# Side-chain substitutions in an antibody Fv against a Bacteroides lipoprotein

The site on this Bacteroides lipoprotein posed a mixed chemical problem. Its strands and short helical segment placed charged, polar and hydrophobic residues close together, so a binder had to cover nonpolar surface without burying polar groups unpaired.

Target sequence: MKICLLIIFVLLTSCNQKTQNSSSTTVEDKKEMYRNDIASYVIFEKEMNPSNGHLIFEGKAYYIKNTTEYTIDVVEIQLHLNKYINNGWVKETKDITERYIKSGERREILFISKDEHIDLMDYSFINIKSKALDL

Starting Fv: VH: EVQLVESGGGLVQPGGSLRLSCATSGYTVGSRFAHWMRQAPGKGLEWVAGINPRLDVTSHNQRFMDRFTISVDKSTSTAYMQMNSLRAEDTAVYYCARKYFTNVPGGIYQSFVWGQGTLVTVSS VL: DIQMTQSPSSLSASVGDRVTITCRASQDVNNYLNWYQQKPGKAPKLLIYYADNLASGVPSRFSGSGSGTDYTLTISSLQPEDFATYYCQQRFNNPLTFGQGTKVEIK

Modelled complex:
């Protein structure tokens, strides 16, 4: 009787240790998931006629959102733009940098010049850095 | 690992149509962004079209005069290119390319993963 | 459109040689320039991106340099597996354009 109770107590203690190890592994597994595919968690968004946005051609506004639990220290982006000047459309490329995007923060991307008709045609991430993610 | 598999190539007569598909295994930011490149036999590489579904924008090489239409099915992560009014000069290996990000010391850089290609032959 | 011109169109070299390939753009591409290696029957493989960054898994004997309109791919000590065709590509503006290629052959 007493020996069986001792064995049961030791097994319960071992289960608790296993649960804690799984929690630690899960946290590092999640960080590794972000590191391997970070751009999937930095979301580019376009909105038509937002109430608080800086509207450009045809009432568009553009944002990036950090959907991770960690600060993104640097996001460098190549923008491919069409700009209407005089009597035609001119292709333009512009690099922008956004810094210190907090967890869950959505940040408007400001790349317009006053009185210009600019349309965003494509973008590419150049770099994404995060000390918290060891990026 | 992101892997791309093109399909839908084959032999077609001039004036015919084909629909190319690009299936993606593994998810990255690039799985929604698609480009089609081509390489005629013995020739260099040429960009055909690209799509950015987050901006609702497609871009086409004007050389093809809207004969080719690119799309992406986000639910299956499959990219498509509909090719119409095919000509002998369209004979080429067609590659699907998707954006992905490469880890390096100090950061993340954008690059492309390429499929193995699918041959399109336009001949009588 | 941005035209990309590679030099030379082909070269012959021996194992251990230093190989230099140049790429000239018809306008400034602001380092939005990639280098690819292609072997017969295979898809292109990225070597260098953003002018001078080595792609993952690429041997350190490959390096990229240059700015503005003039870019260079260097192989410091040619190996048997490096005999291939090399392409530069600009990503500064659409349409994306490639150089005509440089074939590196065994001497």
């Amino acid at each position: 009787m007493k020996i069986c109770l001792l064995i049961i107590f030791v097994l319960l203690t071992s289960c608790n240790q296993k649960t804690q190890n799984s929690s630690s592994t899960t946290v590092e597994d999640k960080k590794e998931m972000y590191r391997n595919d970070i751009a999937s968690y930095v979301i580019f968004e376009k909105e038509m006629n937002p109430s608080n946005g800086h509207l450009i051609f045809e009432g568009k506004a553009y944002y990036i959102k950090n959907t991770t639990e960690y600060t993104i220290d640097v996001v460098e982006i190549q923008l491919h733009l069409n700009k209407y000047i005089n009597n035609g459309w001119v292709k333009e490329t512009k690099d922008i940098t956004e810094r210190y995007i907090k967890s869950g923060e959505r940040r408007e991307i400001l790349f317009i010049s006053k009185d210009e008709h600019i349309d965003l045609m494509d973008y590419s991430f150049i770099n994404i850095k995060s000390k918290a993610l060891d990026l | 690992e992101v892997q791309l598999v093109e399909s839908g190539g084959g032999l077609v007569q001039p004036g015919g149509s084909l629909r190319l598909s690009c299936a993606t295994s593994g998810y990255t930011v690039g799985s929604r962004f698609a480009h089609w490149m081509r390489q005629a036999p013995g020739k260099g590489l040429e960009w055909v079209a690209g799509i950015n579904p987050r901006l609702d924008v497609t871009s086409h090489n004007q050389r093809f005069m809207d004969r080719f239409t690119i799309s992406v099915d986000k639910s299956t992560s499959t990219a498509y290119m509909q090719m119409n009014s095919l000509r002998a000069e369209d004979t080429a290996v067609y590659y699907c390319a998707r954006k992905y990000f490469t880890n390096v010391p100090g950061g993340i850089y954008q690059s492309f993963v390429w499929g193995q290609g699918t041959l399109v032959t336009v001949s009588s | 459109d941005i035209q990309m011109t590679q030099s030379p169109s082909s070269l012959s070299a021996s194992v251990g040689d230093r190989v230099t390939i140049t790429c000239r753009a018809s306008q400034d591409v602001n380092n939005y320039l990639n280098w690819y290696q292609q072997k017969p029957g295979k898809a292109p493989k990225l070597l260098i991106y953003y002018a001078d960054n080595l792609a993952s898994g690429v041997p350190s004997r490959f390096s990229g340099s240059g700015s503005g309109t003039d870019y260079t791919l260097t192989i410091s000590s040619l190996q048997p597996e490096d005999f291939a065709t090399y392409y530069c590509q600009q990503r500064f503006n659409n349409p994306l354009t490639f150089g005509q290629g440089t074939k590196v052959e065994i001497k």

All structures and effects on binding were computed, and none was measured. Binder residues carry the prefix H: (heavy chain) or L: (light chain), target residues have no prefix, and numbering is sequential along each chain. Each step was made from and compared with the reference, the best design up to that point. The first reference was the starting Fv, which had no reliable pose on the target.

## 1. H:D56F/H:K99E/H:Y109W

Following H:D56F/H:K99E/H:Y109W, the Fv was predicted to bind less tightly. The substitutions removed an acid from CDR-H2, and reversed a charge and enlarged an aromatic ring in CDR-H3. Neither design could be placed reliably, so contacts offered no explanation. The starting Fv was retained.

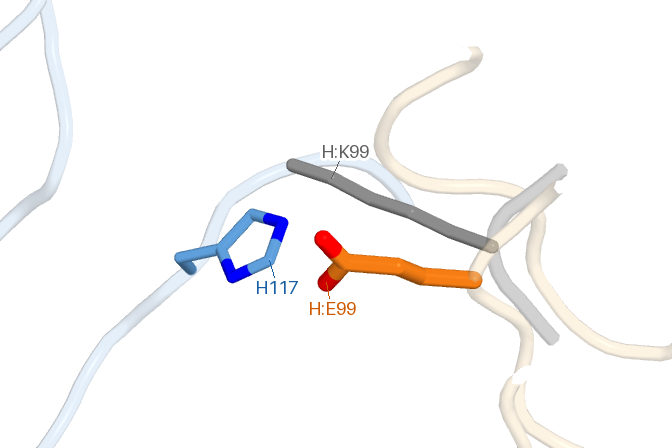
H:K99E near target H117, with the old binder overlaid on the new pose, the old side chain gray, the new one orange and target residues blue. Each close-up shows one of several predicted models, with close polar atoms joined by dashes; the text goes by what most predictions agree on, which may be fewer bonds.

## 2. H:S31R/L:P95W

For H:S31R/L:P95W, computed binding improved. A defined pose emerged in which L:W95 of CDR-L3 lay against K91, while H:R31 of CDR-H1 made no consistent contact. An indole can pack well along a lysine's aliphatic stem, but neither substitution was tested alone. The pair became the reference.

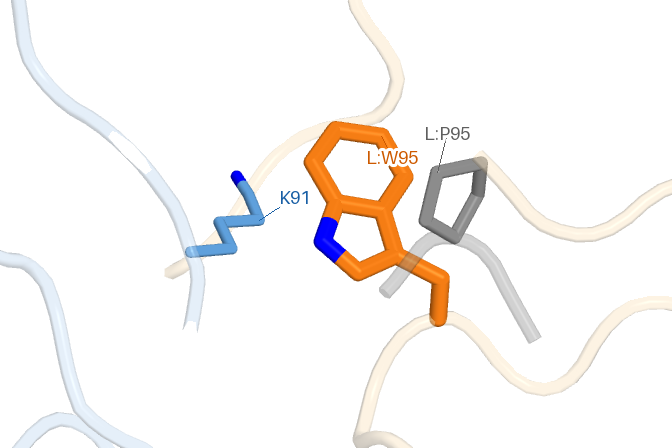
L:P95W beside target K91.

## 3. H:T28S/H:F33W

With H:T28S/H:F33W in place, the modelled Fv bound much more loosely. In the reference CDR-H1, H:T28 had no stable contact and H:F33 rested against D122. The variant lacked a dependable pose, which left the cause unresolved, and it was discarded.

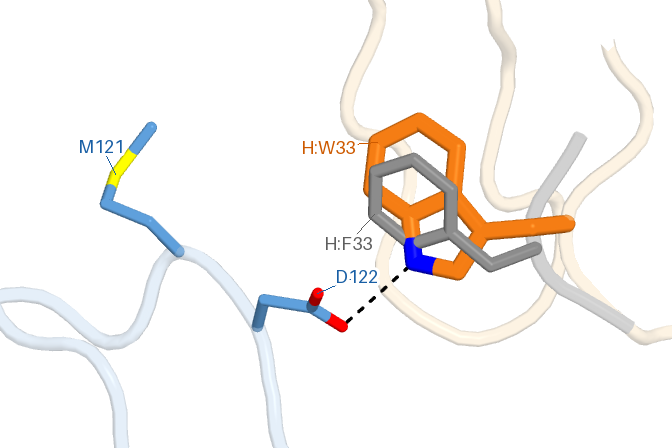
H:F33W with target M121 and D122.

## 4. H:V57W

Taken alone, H:V57W was predicted to bind far less tightly than the reference. The CDR-H2 valine had made a hydrophobic contact with M121, and with tryptophan the complex could no longer be modelled confidently. The indole may have been too large for this arrangement. Valine was kept.

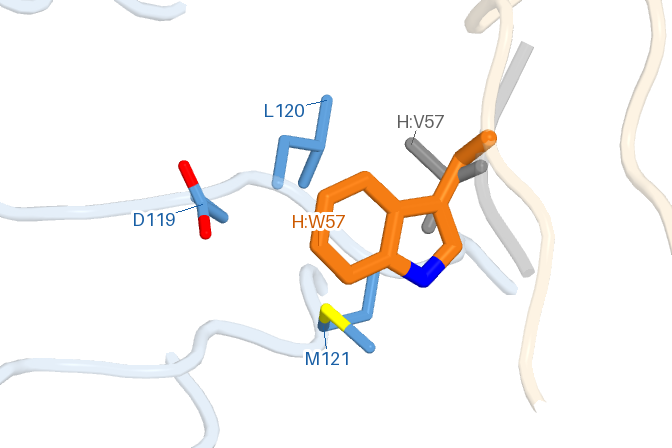
H:V57W with target D119, L120 and M121.

## 5. H:N103G/H:G107D/L:F92N

H:N103G/H:G107D/L:F92N was expected to weaken binding greatly. In CDR-H3, H:N103 had grazed R35, N36 and L135, and H:G107 had grazed I126 and N127. The L:F92 backbone had hydrogen-bonded to Q78. A new charge near hydrophobic I126 may have been costly, but the variant had no reliable pose and no substitution was isolated. None was retained.

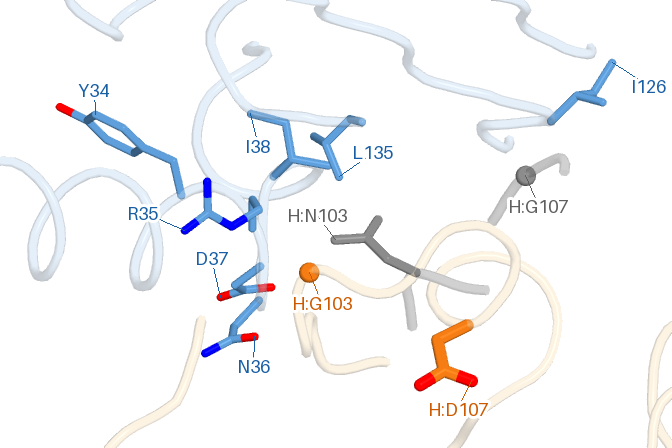
H:N103G/H:G107D overlaid on the earlier pose, near target R35, N36, I126 and L135.

## 6. H:T28S/H:R54E/H:Q110P

Relative to the reference, H:T28S/H:R54E/H:Q110P was predicted to bind far better. H:S28 formed a hydrogen bond to S40 that threonine had not made. In CDR-H2, H:R54 had lain against I43, whereas H:E54 packed against Y123 and hydrogen-bonded to it, as suits a carboxylate beside a phenol. In CDR-H3, H:P110 replaced glutamine's hydrogen bond to S124 with packing.

Elsewhere, H:R32 exchanged its D37 salt bridge and S40 hydrogen bond for hydrogen bonds to Y123 and the A39 backbone. H:K99 gained a bond to S124, and H:L55 lost its packing against Y123. The gain plausibly reflected this reorganized network, although it could not be assigned to one substitution. All three entered the reference.

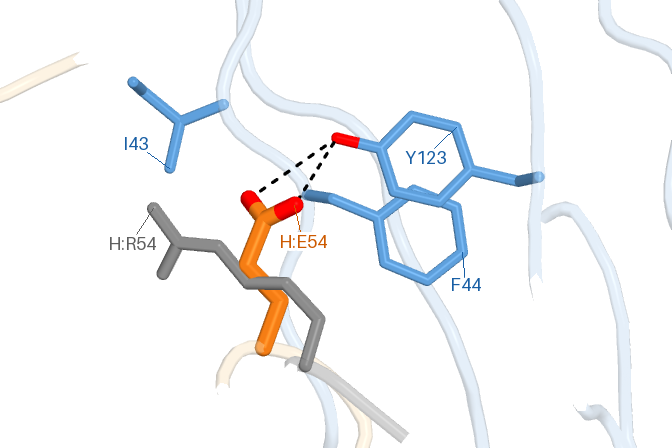
H:R54E with target I43, F44 and Y123.

## 7. H:R32Y/H:F33W

Following H:R32Y/H:F33W, predicted binding fell sharply. H:Y32 kept the bond to the A39 backbone but lost arginine's bond to Y123, while H:W33 preserved packing against D122 and added a hydrogen bond to it. The H:N52 bond to D122 and the L:D1 salt bridge to K91 disappeared, and new contacts from H:L55, L:F92 and L:N93 did not compensate. Losing arginine's reach and multiple donors was a possible cause. The reference stood.

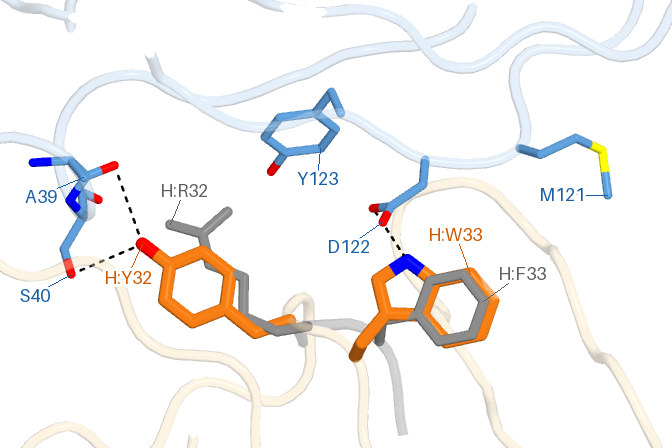
H:R32Y/H:F33W with target A39, S40, D122 and Y123.

## 8. H:Y27H/H:F33G

For H:Y27H/H:F33G, computed binding was essentially unchanged. Neither H:Y27 nor H:H27 engaged the target consistently. Glycine removed the H:F33 packing against D122, and the L:D1 salt bridge to K91 was also lost. This suggested that the phenyl ring contributed little beside the acid. The pair was not carried forward.

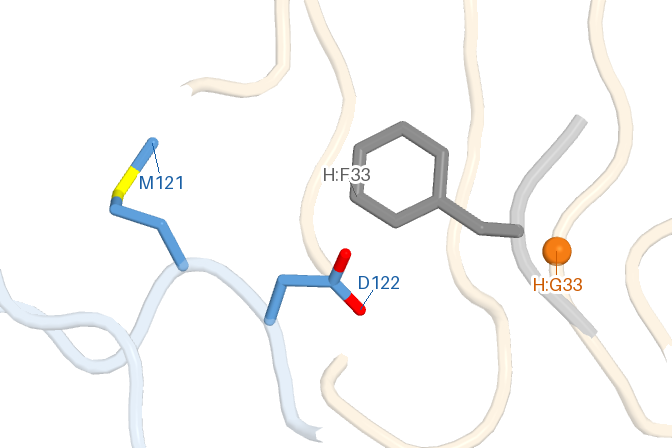
H:F33G with target M121 and D122.

## 9. L:F92W

With L:F92W in place, the modelled Fv bound about as before. The CDR-L3 phenylalanine had only brushed H80 and T93, whereas tryptophan packed against Q78 and T93. Extra aromatic contact with these polar residues apparently offered no net benefit, and phenylalanine stayed.

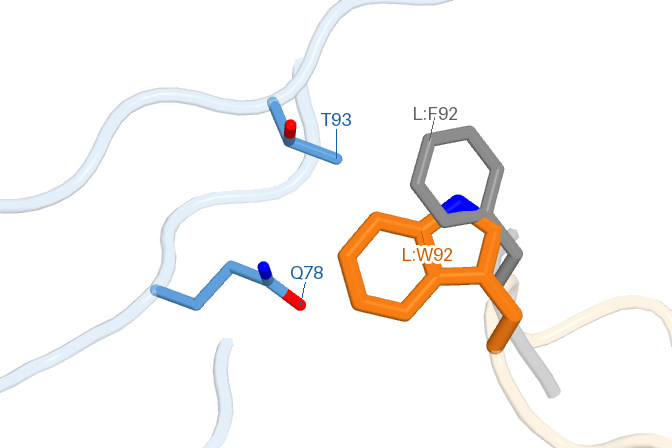
L:F92W with target Q78 and T93.

## 10. H:L55V/H:N103D

Taken together, H:L55V/H:N103D gave much weaker predicted binding. H:L55 had packed against Y62, L120 and D122 and bonded to K46 through its backbone, while H:N103 had hydrogen-bonded to the R35 backbone. Valine has a shorter reach than leucine, and aspartate lacks asparagine's side-chain donor. Either could have mattered, but the variant's pose was too uncertain to tell. Both were discarded.

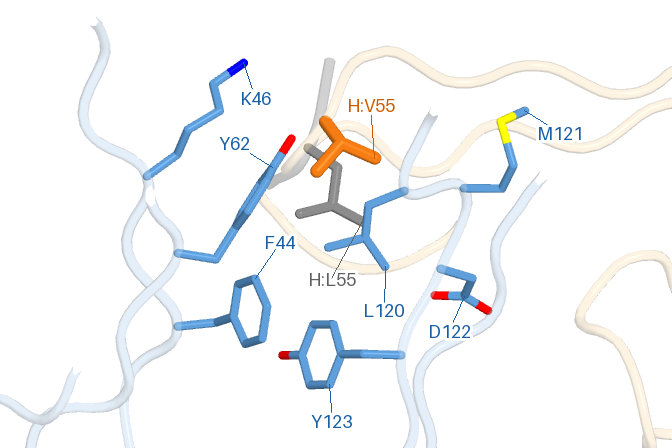
H:L55V overlaid on the earlier pose, near target K46, Y62, L120 and D122.

## 11. H:V57F

H:V57F was expected to leave binding roughly as it was. Phenylalanine lay against M121 as valine had, and H:N52 gained a hydrogen bond to the M121 backbone. The position thus appeared to tolerate a phenyl ring without rewarding it. The contrast with step 4 could have reflected tryptophan's greater size or the different reference. Valine remained.

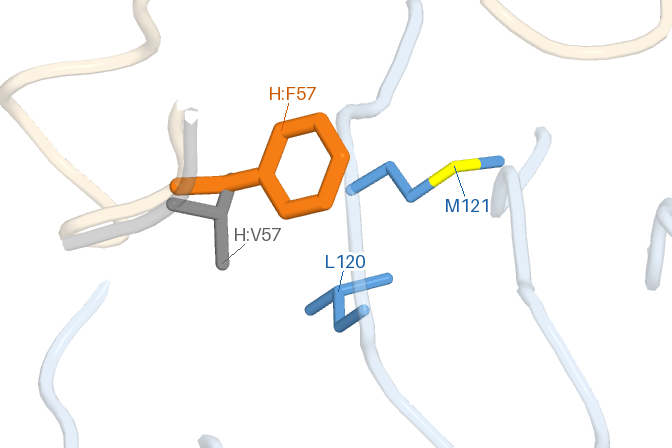
H:V57F with target L120 and M121.

## 12. H:K99Y

Relative to the reference, H:K99Y was predicted to bind far worse. The CDR-H3 lysine had formed a salt bridge with D122 and hydrogen bonds to S124 and the Y123 backbone. Tyrosine merely skimmed Y123, and H:F101 lost its packing against Y123 and S124. A neutral, rigid ring probably could not replace a flexible cation serving three partners. Lysine was kept.

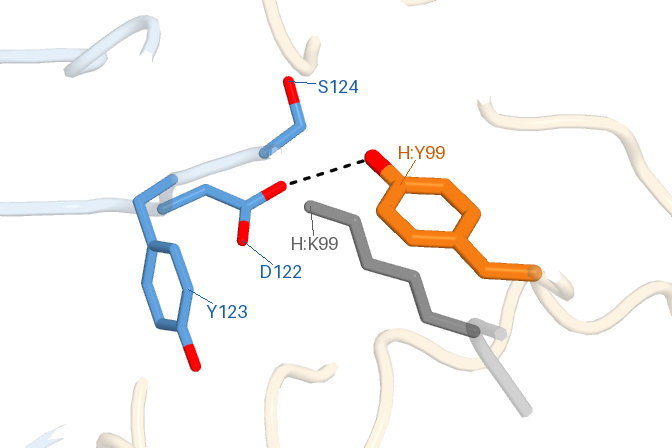
H:K99Y with target D122, Y123 and S124.

## 13. H:F33R/H:Y100V/H:G107A

Following H:F33R/H:Y100V/H:G107A, the Fv was predicted to bind about as tightly as the reference. H:R33 retained packing against D122 and added a salt bridge. Neither H:Y100 nor H:V100 made a lasting contact, and H:A107 touched I126 and N127 as lightly as glycine had. Desolvation or the accompanying substitutions may have offset the new ion pair. The reference was unchanged.

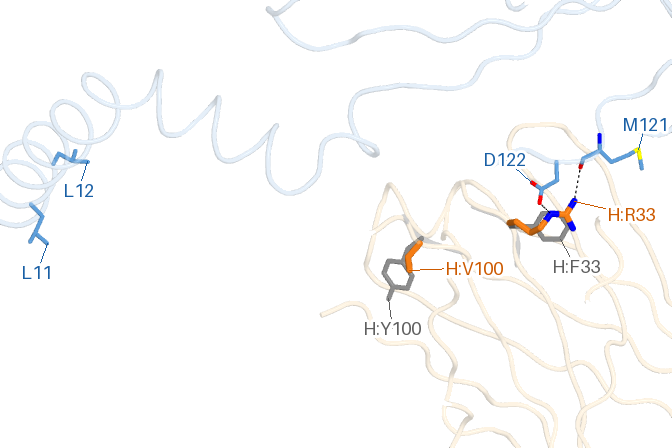
H:F33R/H:Y100V with target L11, L12, M121 and D122.

## 14. H:F101Y

For H:F101Y, the modelled interface bound much the same. The CDR-H3 ring kept its packing against A39 and F125 and gained a hydrogen bond to the F125 backbone, but no longer packed against Y123 and S124. H:R32 switched a bond from Y123 to S40, H:G106 and H:P110 gained contacts with K129 and I126 respectively, and H:I108 lost its backbone bond to I126. Gains and losses seemed to cancel, and phenylalanine was retained.

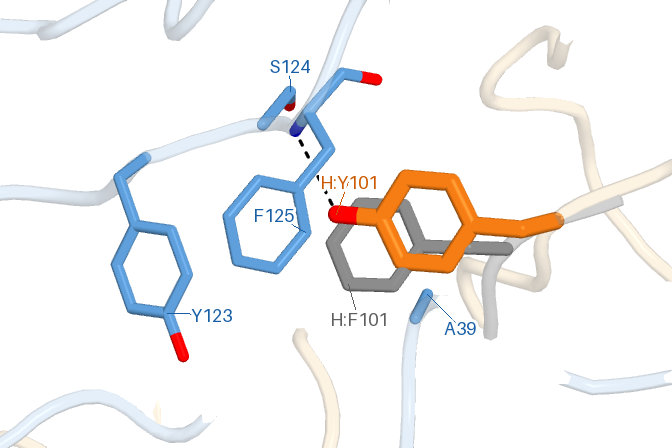
H:F101Y with target A39, Y123, S124 and F125.

## 15. H:F33W

Once H:F33W was introduced alone, the Fv was predicted to bind more tightly. Tryptophan kept the packing against D122 and added a hydrogen bond, presumably through the indole NH that phenylalanine lacks. The pose also shifted: H:S28 packed against S40, and H:R31 and H:R32 bonded to the backbones of F44 and V42 respectively. The H:N52–D122 and H:K99–S124 hydrogen bonds and the L:D1–K91 salt bridge were lost.

Because the variants with glycine or arginine here had been neutral, the benefit may have come from this repositioning as much as from the new bond. The result also implicated H:R32Y in the loss at step 7. The loss at step 3, on an earlier reference, remained unexplained. H:F33W was retained.

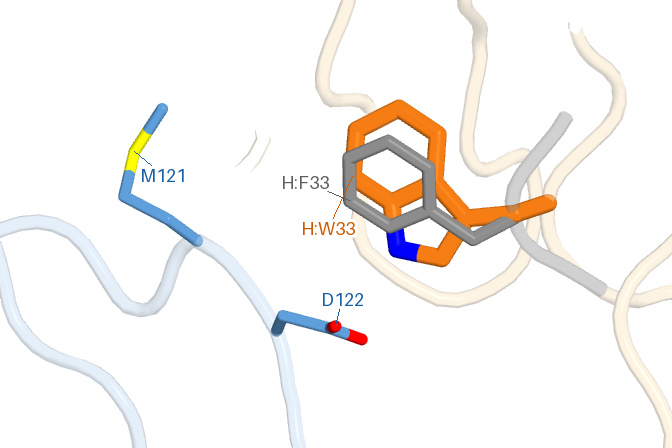
H:F33W beside target M121 and D122.

## The resulting design

The best design carried H:T28S/H:S31R/H:F33W/H:R54E/H:Q110P/L:P95W. It had a confidently modelled interface and was predicted to bind far better than the starting Fv.

Final Fv: VH: EVQLVESGGGLVQPGGSLRLSCATSGYSVGRRWAHWMRQAPGKGLEWVAGINPELDVTSHNQRFMDRFTISVDKSTSTAYMQMNSLRAEDTAVYYCARKYFTNVPGGIYPSFVWGQGTLVTVSS VL: DIQMTQSPSSLSASVGDRVTITCRASQDVNNYLNWYQQKPGKAPKLLIYYADNLASGVPSRFSGSGSGTDYTLTISSLQPEDFATYYCQQRFNNWLTFGQGTKVEIK

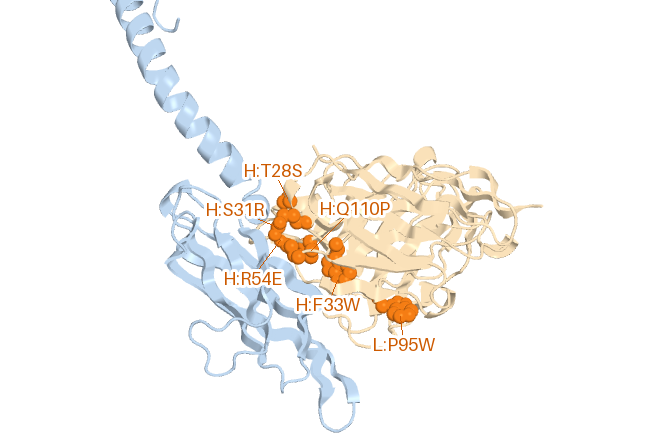
The final complex, with the target pale blue, the binder pale orange and side chains that differ from the start as orange spheres.

## What the target wanted from a binder

The predictions favored a heavy-chain interface centered on D122 and Y123. Around D122, they favored the cations H:K99 and L:R91 together with an aromatic donor, H:W33. Y123 was served by the long donor H:R32 and the acceptor H:E54. Hydrogen bonds from H:S28 to S40, from L:Y32 to Q78, and from H:R31 and H:N103 to the target backbone extended this network.

The favored packing placed H:L55 against Y62 and L120, H:V57 against M121, and the H:F101 ring across A39 and Y123–F125. H:P110 lay against S124, and H:I108 against F125, N127 and I128.

The predictions argued against tyrosine in place of H:K99 and probably H:R32, tryptophan in place of H:V57, and the combinations that replaced H:N103. Larger side chains in L:F92W and H:V57F brought no computed advantage. Context also mattered: H:T28S/H:F33W was strongly disfavored on an early reference, yet both substitutions belonged to the best design.